Target: a DUF4019 domain-containing protein from a Gammaproteobacteria bacterium.

Target sequence: MRQRRKLVSRRANRRAVWLVLLISSAACADDSEAVAAARDSVNAWLELIDTSQFSESLGRASPVLQNAITDKSWNQSLRRSRSPLGVVQSRKLLGAKFSEDLPGVPQGDYVIFGFASVFENQDNIIETVTAKKDADGIWRVAGYFIR

Starting minibinder sequence: MRLLFVFFAFFPDEKSLKNYLKSYKEFLLEFEEDSEEFEKEFEKFEEEVIKKFEEIEKKKGKKPKAVFGMALEDDDGDLEYDFEFYTKDGEEEQ

The predicted pose of the binder on its target:
């Protein structure tokens, strides 16, 4: 029986490496609370998408998205992009990034979520959902990307 | 057919669209196992999105405010792109 476990030299690397304890996102409680609130809104929105409730998903999106696209066009686009994937089988959060500084976009608070998703007809998909904190303090979806 | 990209976003101008795409690229790179292949596919998708944006702005004299973009790979490995841009309050541009 042969088994290879990584053996690590303990001396030089350990002292140099762990110095980078930067909790810049350090997570002031506001950032963690914002990400949690945004995640709840994104998950509720994705349930509408997953069940083909596309008109409702537009109605729950940020006004900036609602004002940019008609209900008809939204429905057509999502039927073309989502229906061929089939039923979602799993979705796992990969990560989230809070940002106040997305260059070139309206000033505001954003969270970008990445999910590893498996669909009936295609696996290895990454869904990226961008949430925006709207003027009323409510987080709503403002972007959706699939890769 | 395989879905490569679907993109929904709003933006005030071309620079903003480019910045959104760059932000998504940088975010996704953290999760891609084959970053070289991903970058090639994303850069091509980005080029086609921007090219179409510029065509619409030039032809219509309007600035698109939102986009739906899709890229598909057929069984031969050829890429197909489909973009719909919206200029104001949901007005569709082809």
């Amino acid at each position: 029986m042969r088994q290879r476990r990584k053996l690590v030299s303990r001396r030089a690397n350990r002292r140099a490496v762990w110095l980078v304890l930067l909790i810049s996102s350090a997570a002031c409680a506001d950032d963690s609370e914002a990400v949690a609130a945004a995640r709840d809104s994104v998950n509720a929105w994705l349930e509408l998408i997953d069940t083909s409730q596309f008109s409702e998903s537009l109605g729950r999106a940020s006004p900036v998205l609602q004002n940019a696209i008609t209900d008809k066009s939204w429905n057509q686009s999502l039927r073309r992009s989502r229906s061929p994937l089939g039923v979602v089988q799993s979705r796992k959060l990969l990560g989230a990034k809070f940002s106040e500084d997305l260059p070139g976009v309206p000033q505001g608070d954003y969270v970008i979520f990445g999910f590893a998703s498996v669909f009936e007809n295609q696996d290895n998909i990454i869904e990226t959902v961008t949430a925006k904190k709207d003027a009323d303090g409510i987080w709503r979806v403002a972007g959706y990307f699939i890769r | 057919m395989r879905l490569l990209f679907v993109f929904f976003a709003f933006f005030p101008d071309e620079k903003s669209l480019k910045n959104y795409l760059k932000s998504y690229k940088e975010f996704l790179l953290e999760f891609e196992e084959d970053s070289e292949e991903f970058e090639k596919e994303f850069e091509k998708f980005e080029e086609e999105v921007i090219k179409k944006f510029e065509e619409i702005e030039k032809k219509k004299g309007k600035k698109p405010k939102a986009v739906f973009g899709m890229a598909l790979e057929d069984d031969d490995g050829d890429l197909e792109y489909d973009f719909e841009f919206y200029t104001k309050d949901g007005e569709e541009e082809q």

All structures and binding outcomes here are computed predictions, not measurements.

## Trial 1: Leu4 and Phe10

With tyrosine in place of Leu4 and histidine in place of Phe10 in the binder, predicted binding holds. Position 4 only grazes the target either way. His10 keeps target Val64 and hydrogen-bonds to its backbone, but loses Pro106 and Ala142, and the binder shifts. The starting design remains the running best.

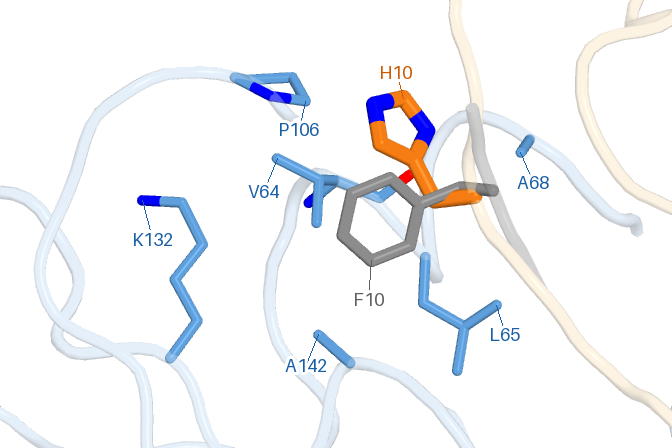
Histidine (orange) in place of binder Phe10 (gray), with target residues including Val64, Pro106 and Ala142 in blue. In every panel, a dashed line is a polar contact in that particular model; the text follows the consensus of the predictions, so the two can differ.

## Trial 2: Tyr86

For histidine in place of binder Tyr86, the computed verdict is neutral. The smaller ring on the third strand still meets target Ile69 but leaves Ser73, a contact that appears dispensable. Tyr86 stays.

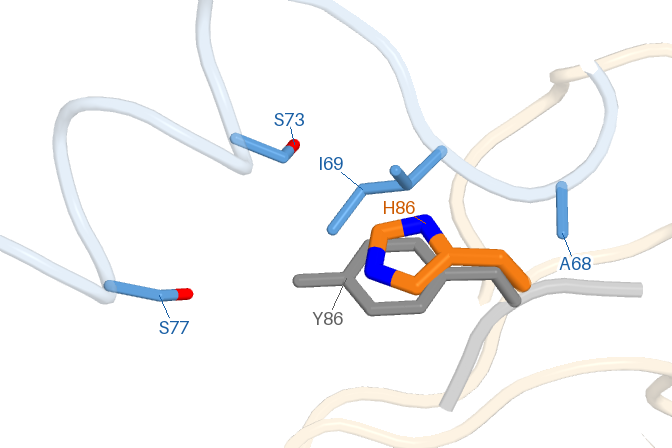
Histidine in place of binder Tyr86, with target Ile69 and Ser73.

## Trial 3: Leu28

Lysine in place of Leu28 is predicted to give a far poorer binder than the running best. This leucine, on the binder's first helix, rests against target Ile126 and Phe145. With lysine, no reliable binding arrangement emerges, probably because a charge suits those nonpolar neighbors badly. The substitution is dropped.

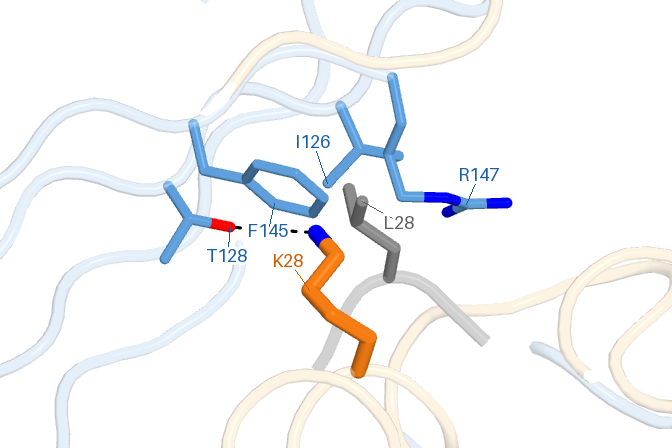
Lysine in place of binder Leu28, with target Ile126 and Phe145.

## Trial 4: Ser16

Predicted binding improves with glycine in place of binder Ser16. The serine, in the first helix, lies against target Gly104 and hydrogen-bonds to its backbone, whereas glycine hardly reaches it. The contacts do not explain the gain. Gly16 is carried forward.

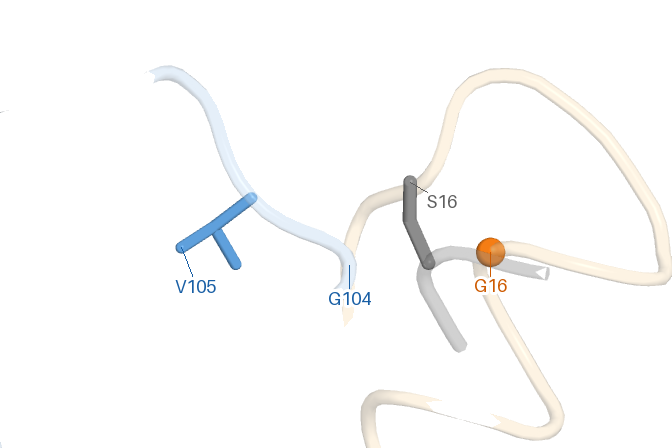
Glycine in place of binder Ser16, with target Gly104 and Val105.

## Trial 5: Phe31

For glutamate in place of binder Phe31, the prediction is strongly unfavorable. The phenylalanine ends the first helix and covers target Leu94, while the variant cannot be placed with confidence. Trading a hydrophobic contact for a carboxylate is the likely cause. Phe31 stays.

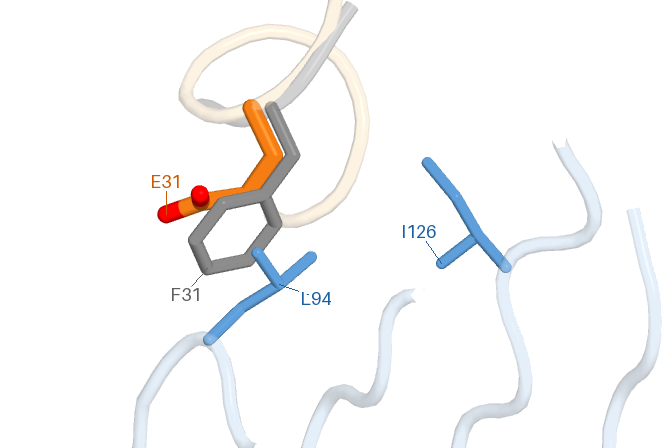
Glutamate in place of binder Phe31, with target Leu94 and Ile126.

## Trial 6: Phe10

With glutamate in place of its Phe10, the binder is expected to fall far below the running best. The ring, on the first strand, sits against target Val64 and Val105, and glutamate yields no dependable complex. Since histidine was tolerated, charge beside these valines is the probable problem. Phe10 stays.

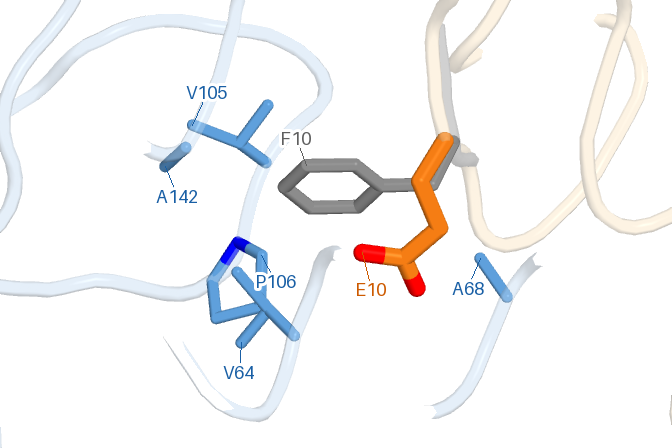
Glutamate in place of binder Phe10, overlaid on the earlier design's pose, with target Val64 and Val105.

## Trial 7: Phe68

Modelled binding worsens with methionine in place of binder Phe68. From the second strand, the ring spans target Ser77 and Ser81, but methionine reaches only Ser77. A broad, flat side chain may cover these small helix residues better. Phe68 is retained.

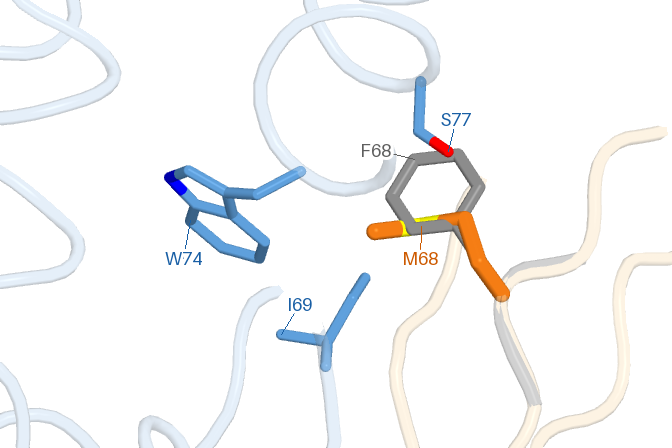
Methionine in place of binder Phe68, the old binder overlaid on the new pose, with target Trp74 and Ser77.

## Trial 8: Pro12

The computed verdict on phenylalanine in place of binder Pro12 is neutral. The loop proline only brushes target Gly104. Phenylalanine forms a backbone hydrogen bond there and lies along Gly104, Val105 and Pro106. Binder Phe8 also trades target Leu65 and Ile69 for Ser77, Leu78 and Tyr144. The added contacts bring no net benefit, and Pro12 stays.

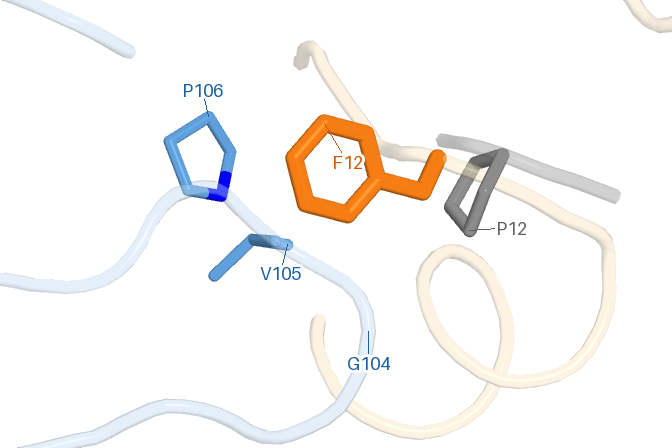
Phenylalanine in place of binder Pro12, with target Gly104, Val105 and Pro106.

## Trial 9: Phe7 and Gly16

Valine in place of Phe7 and histidine in place of Gly16 are predicted to leave the binder level with the running best. Val7 still meets target Phe145, suggesting that this contact needs no ring, and His16 regains contact with target Gly104. Neither substitution is kept.

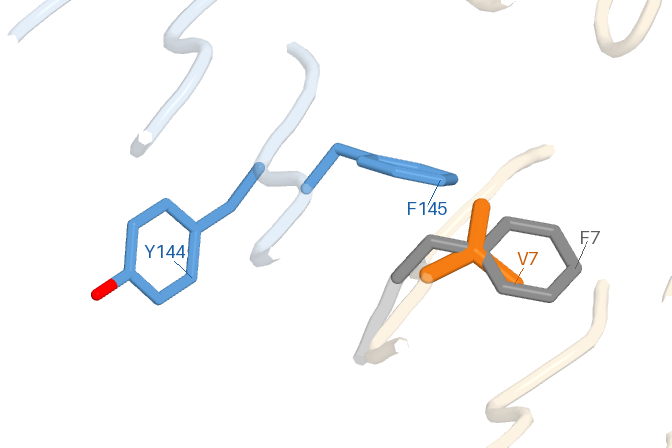
Valine in place of binder Phe7, the old binder overlaid on the new pose, with target Tyr144 and Phe145.

## Trial 10: Leu3

With glutamate in place of binder Leu3, computed binding improves. This first-strand position keeps its contact with target Leu85 and its backbone hydrogen bond to Gln122, while exchanging Ile146 for Ser81. No salt bridge appears, so the reason for the gain is unclear. Glu3 joins the running best.

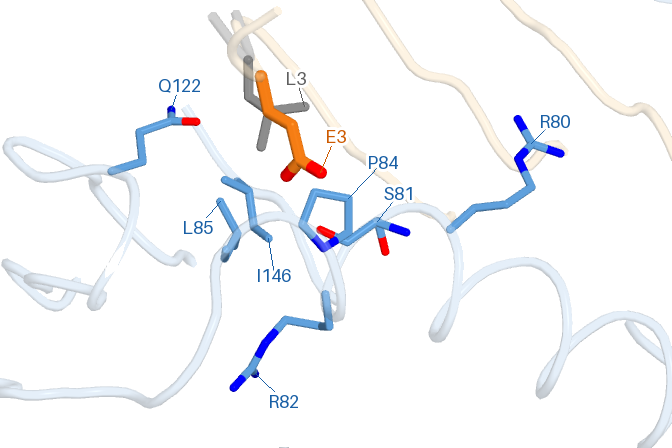
Glutamate in place of binder Leu3, the old binder overlaid on the new pose, with target Ser81, Leu85 and Gln122.

## Trial 11: Phe7 and Lys63

For leucine in place of Phe7 and isoleucine in place of Lys63 in the binder, the prediction is favorable. Leu7 stays against target Phe145, and loop position 63 has no lasting target contact before or after. The binder shifts, moving its Phe8 from target Leu65, Ala68 and Ile69 to Ser77, Leu78 and Tyr144, though a similar exchange brought no gain in trial 8. Neither substitution can be credited alone, and both are carried forward.

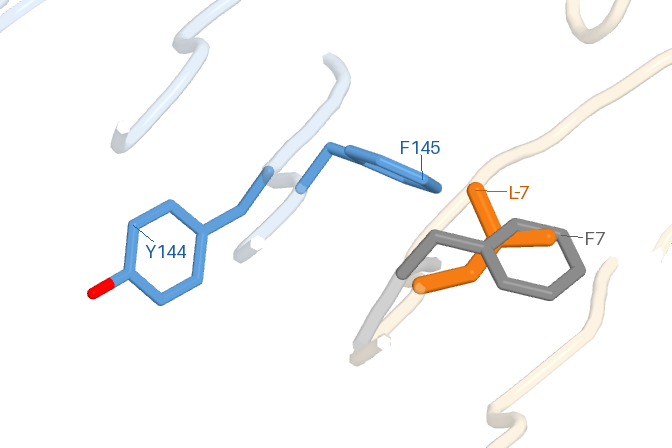
Leucine in place of binder Phe7, with target Tyr144 and Phe145.

## Trial 12: Tyr24

Leucine in place of Tyr24 is expected to make a better binder than the running best. This first-helix position still touches target Thr128 and Phe145 but gives up its hydrogen bond to Thr130, which binder Tyr20 takes over. The smaller side chain may make room for that handover. Leu24 is kept.

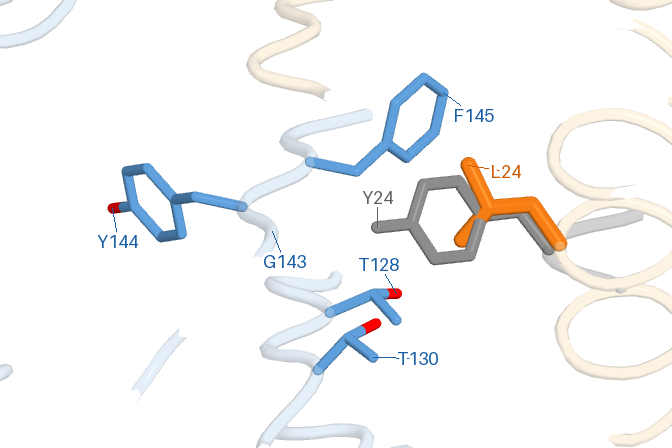
Leucine in place of binder Tyr24, with target Thr128, Thr130 and Phe145.

## Trial 13: Glu3 and Leu28

Predicted binding improves with isoleucine in place of Glu3 and valine in place of Leu28 in the binder. Ile3 keeps the glutamate's contacts and adds target Pro84, while Val28 retains target Phe145 and Arg147 but loses Ile126. Binder Phe10 also gains target Val105 and Tyr110, and binder Tyr20 gains target Leu102. Broader hydrophobic contact may be responsible, though the two effects cannot be separated. Both substitutions are carried forward.

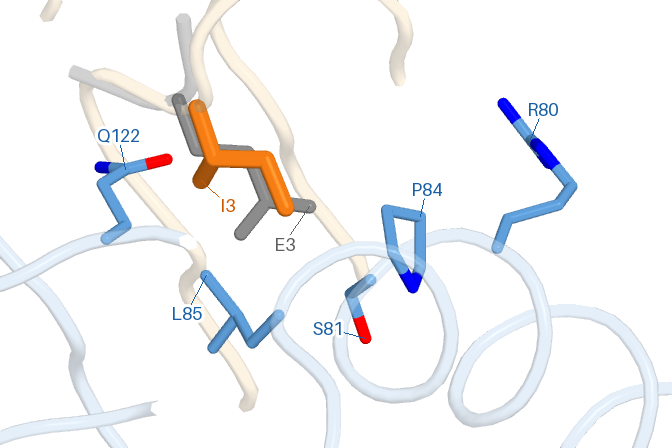
Isoleucine in place of binder Glu3, with target Ser81, Pro84 and Leu85.

## Trial 14: Phe10 and Lys60

For valine in place of Phe10 and threonine in place of Lys60 in the binder, the modelled verdict is neutral. Val10 keeps target Val64 and Pro106 and adds Leu65, but loses Val105, Tyr110 and Ala142, so a smaller nonpolar group seems sufficient. Position 60, in the second helix, makes no persistent target contact. Neither substitution is kept.

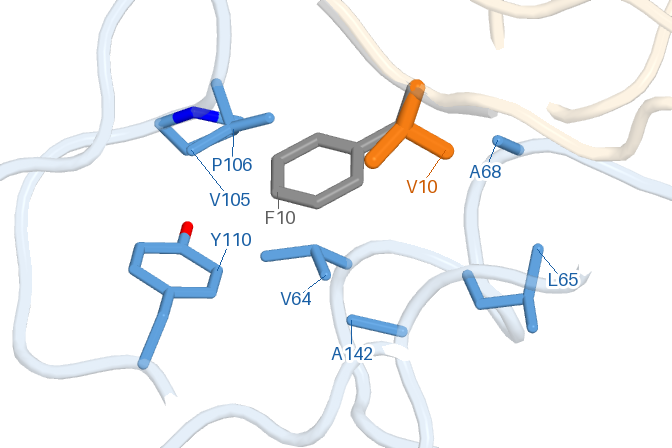
Valine in place of binder Phe10, with target Val64, Leu65 and Pro106.

## Trial 15: Phe68

With tyrosine in place of its Phe68, the binder is expected to match the running best. Unlike methionine, tyrosine covers both target Ser77 and Ser81, which supports a preference for a ring. Phe68 stays.

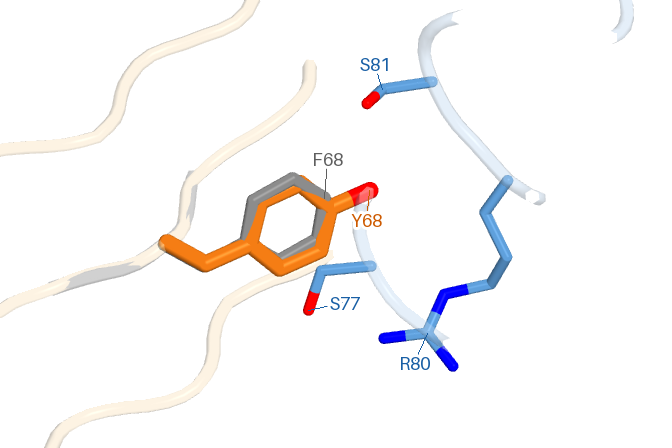
Tyrosine in place of binder Phe68, with target Ser77 and Ser81.

## Trial 16: Pro12

Computed binding holds with glutamate in place of binder Pro12. Proline skims target Gly104 and Pro106, while glutamate settles against Pro106. Its charge may stay exposed to water on this loop. The running best is unchanged.

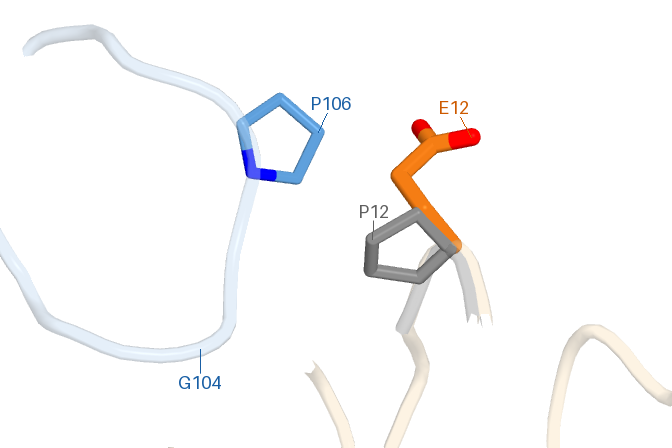
Glutamate in place of binder Pro12, with target Gly104 and Pro106.

## Trial 17: Pro12 and Glu37

For glutamate in place of Pro12 and lysine in place of Glu37 in the binder, the prediction is neutral. Glu12 now lies along target Gly104, Val105 and Pro106 with a backbone hydrogen bond to Gly104, as phenylalanine did. Position 37, in the second helix, has no stable target contact either way. Neither substitution is kept.

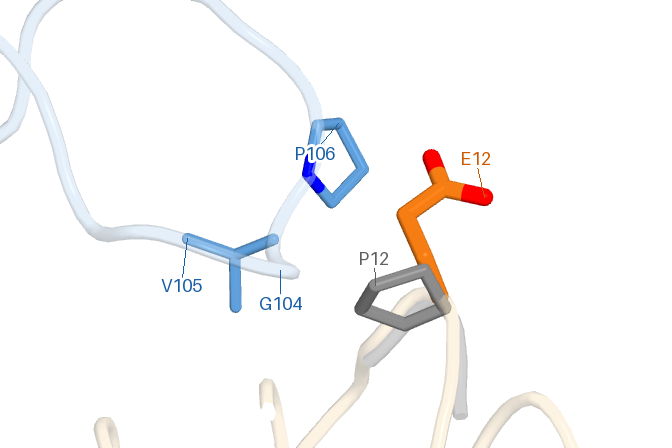
Glutamate in place of binder Pro12, with target Gly104, Val105 and Pro106.

## What the predictions favor

The overall best is the design from trial 13, which is predicted to bind far better than the start. It carries Ile3, Leu7, Gly16, Leu24, Val28 and Ile63.

Final sequence: MRILFVLFAFFPDEKGLKNYLKSLKEFVLEFEEDSEEFEKEFEKFEEEVIKKFEEIEKKKGKIPKAVFGMALEDDDGDLEYDFEFYTKDGEEEQ

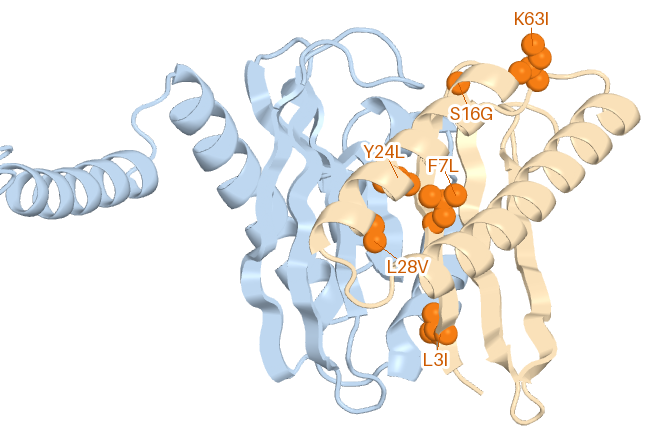
The final complex, with the target pale blue, the binder pale orange and side chains that differ from the start as orange spheres.

The predictions favor a largely hydrophobic binder strand paired with the target's last strand, with backbone hydrogen bonds from binder Val6 and Phe8 to target Ile146 and Tyr144. Binder positions 5, 7, 24, 28 and 42 gather nonpolar side chains around target Phe145, and aliphatic ones serve well at 7, 24 and 28. Binder Phe27 extends this surface toward target Ile112.

They also favor a hydrophobic residue at binder position 31, an aromatic ring at 68 and an uncharged side chain at 10. Position 3 accepts glutamate or isoleucine, and glycine is preferred to serine at 16. In the final model, binder Tyr20 hydrogen-bonds to target Thr130, and binder Glu32 and Asp82 form salt bridges with target Arg147 and Arg80, though no trial substitutes these residues.

The predictions argue most strongly against charge in the hydrophobic contacts, namely glutamate at binder position 10 or 31 and lysine at 28. Methionine at 68 carries a smaller cost, and extra contacts from loop position 12 bring no predicted gain.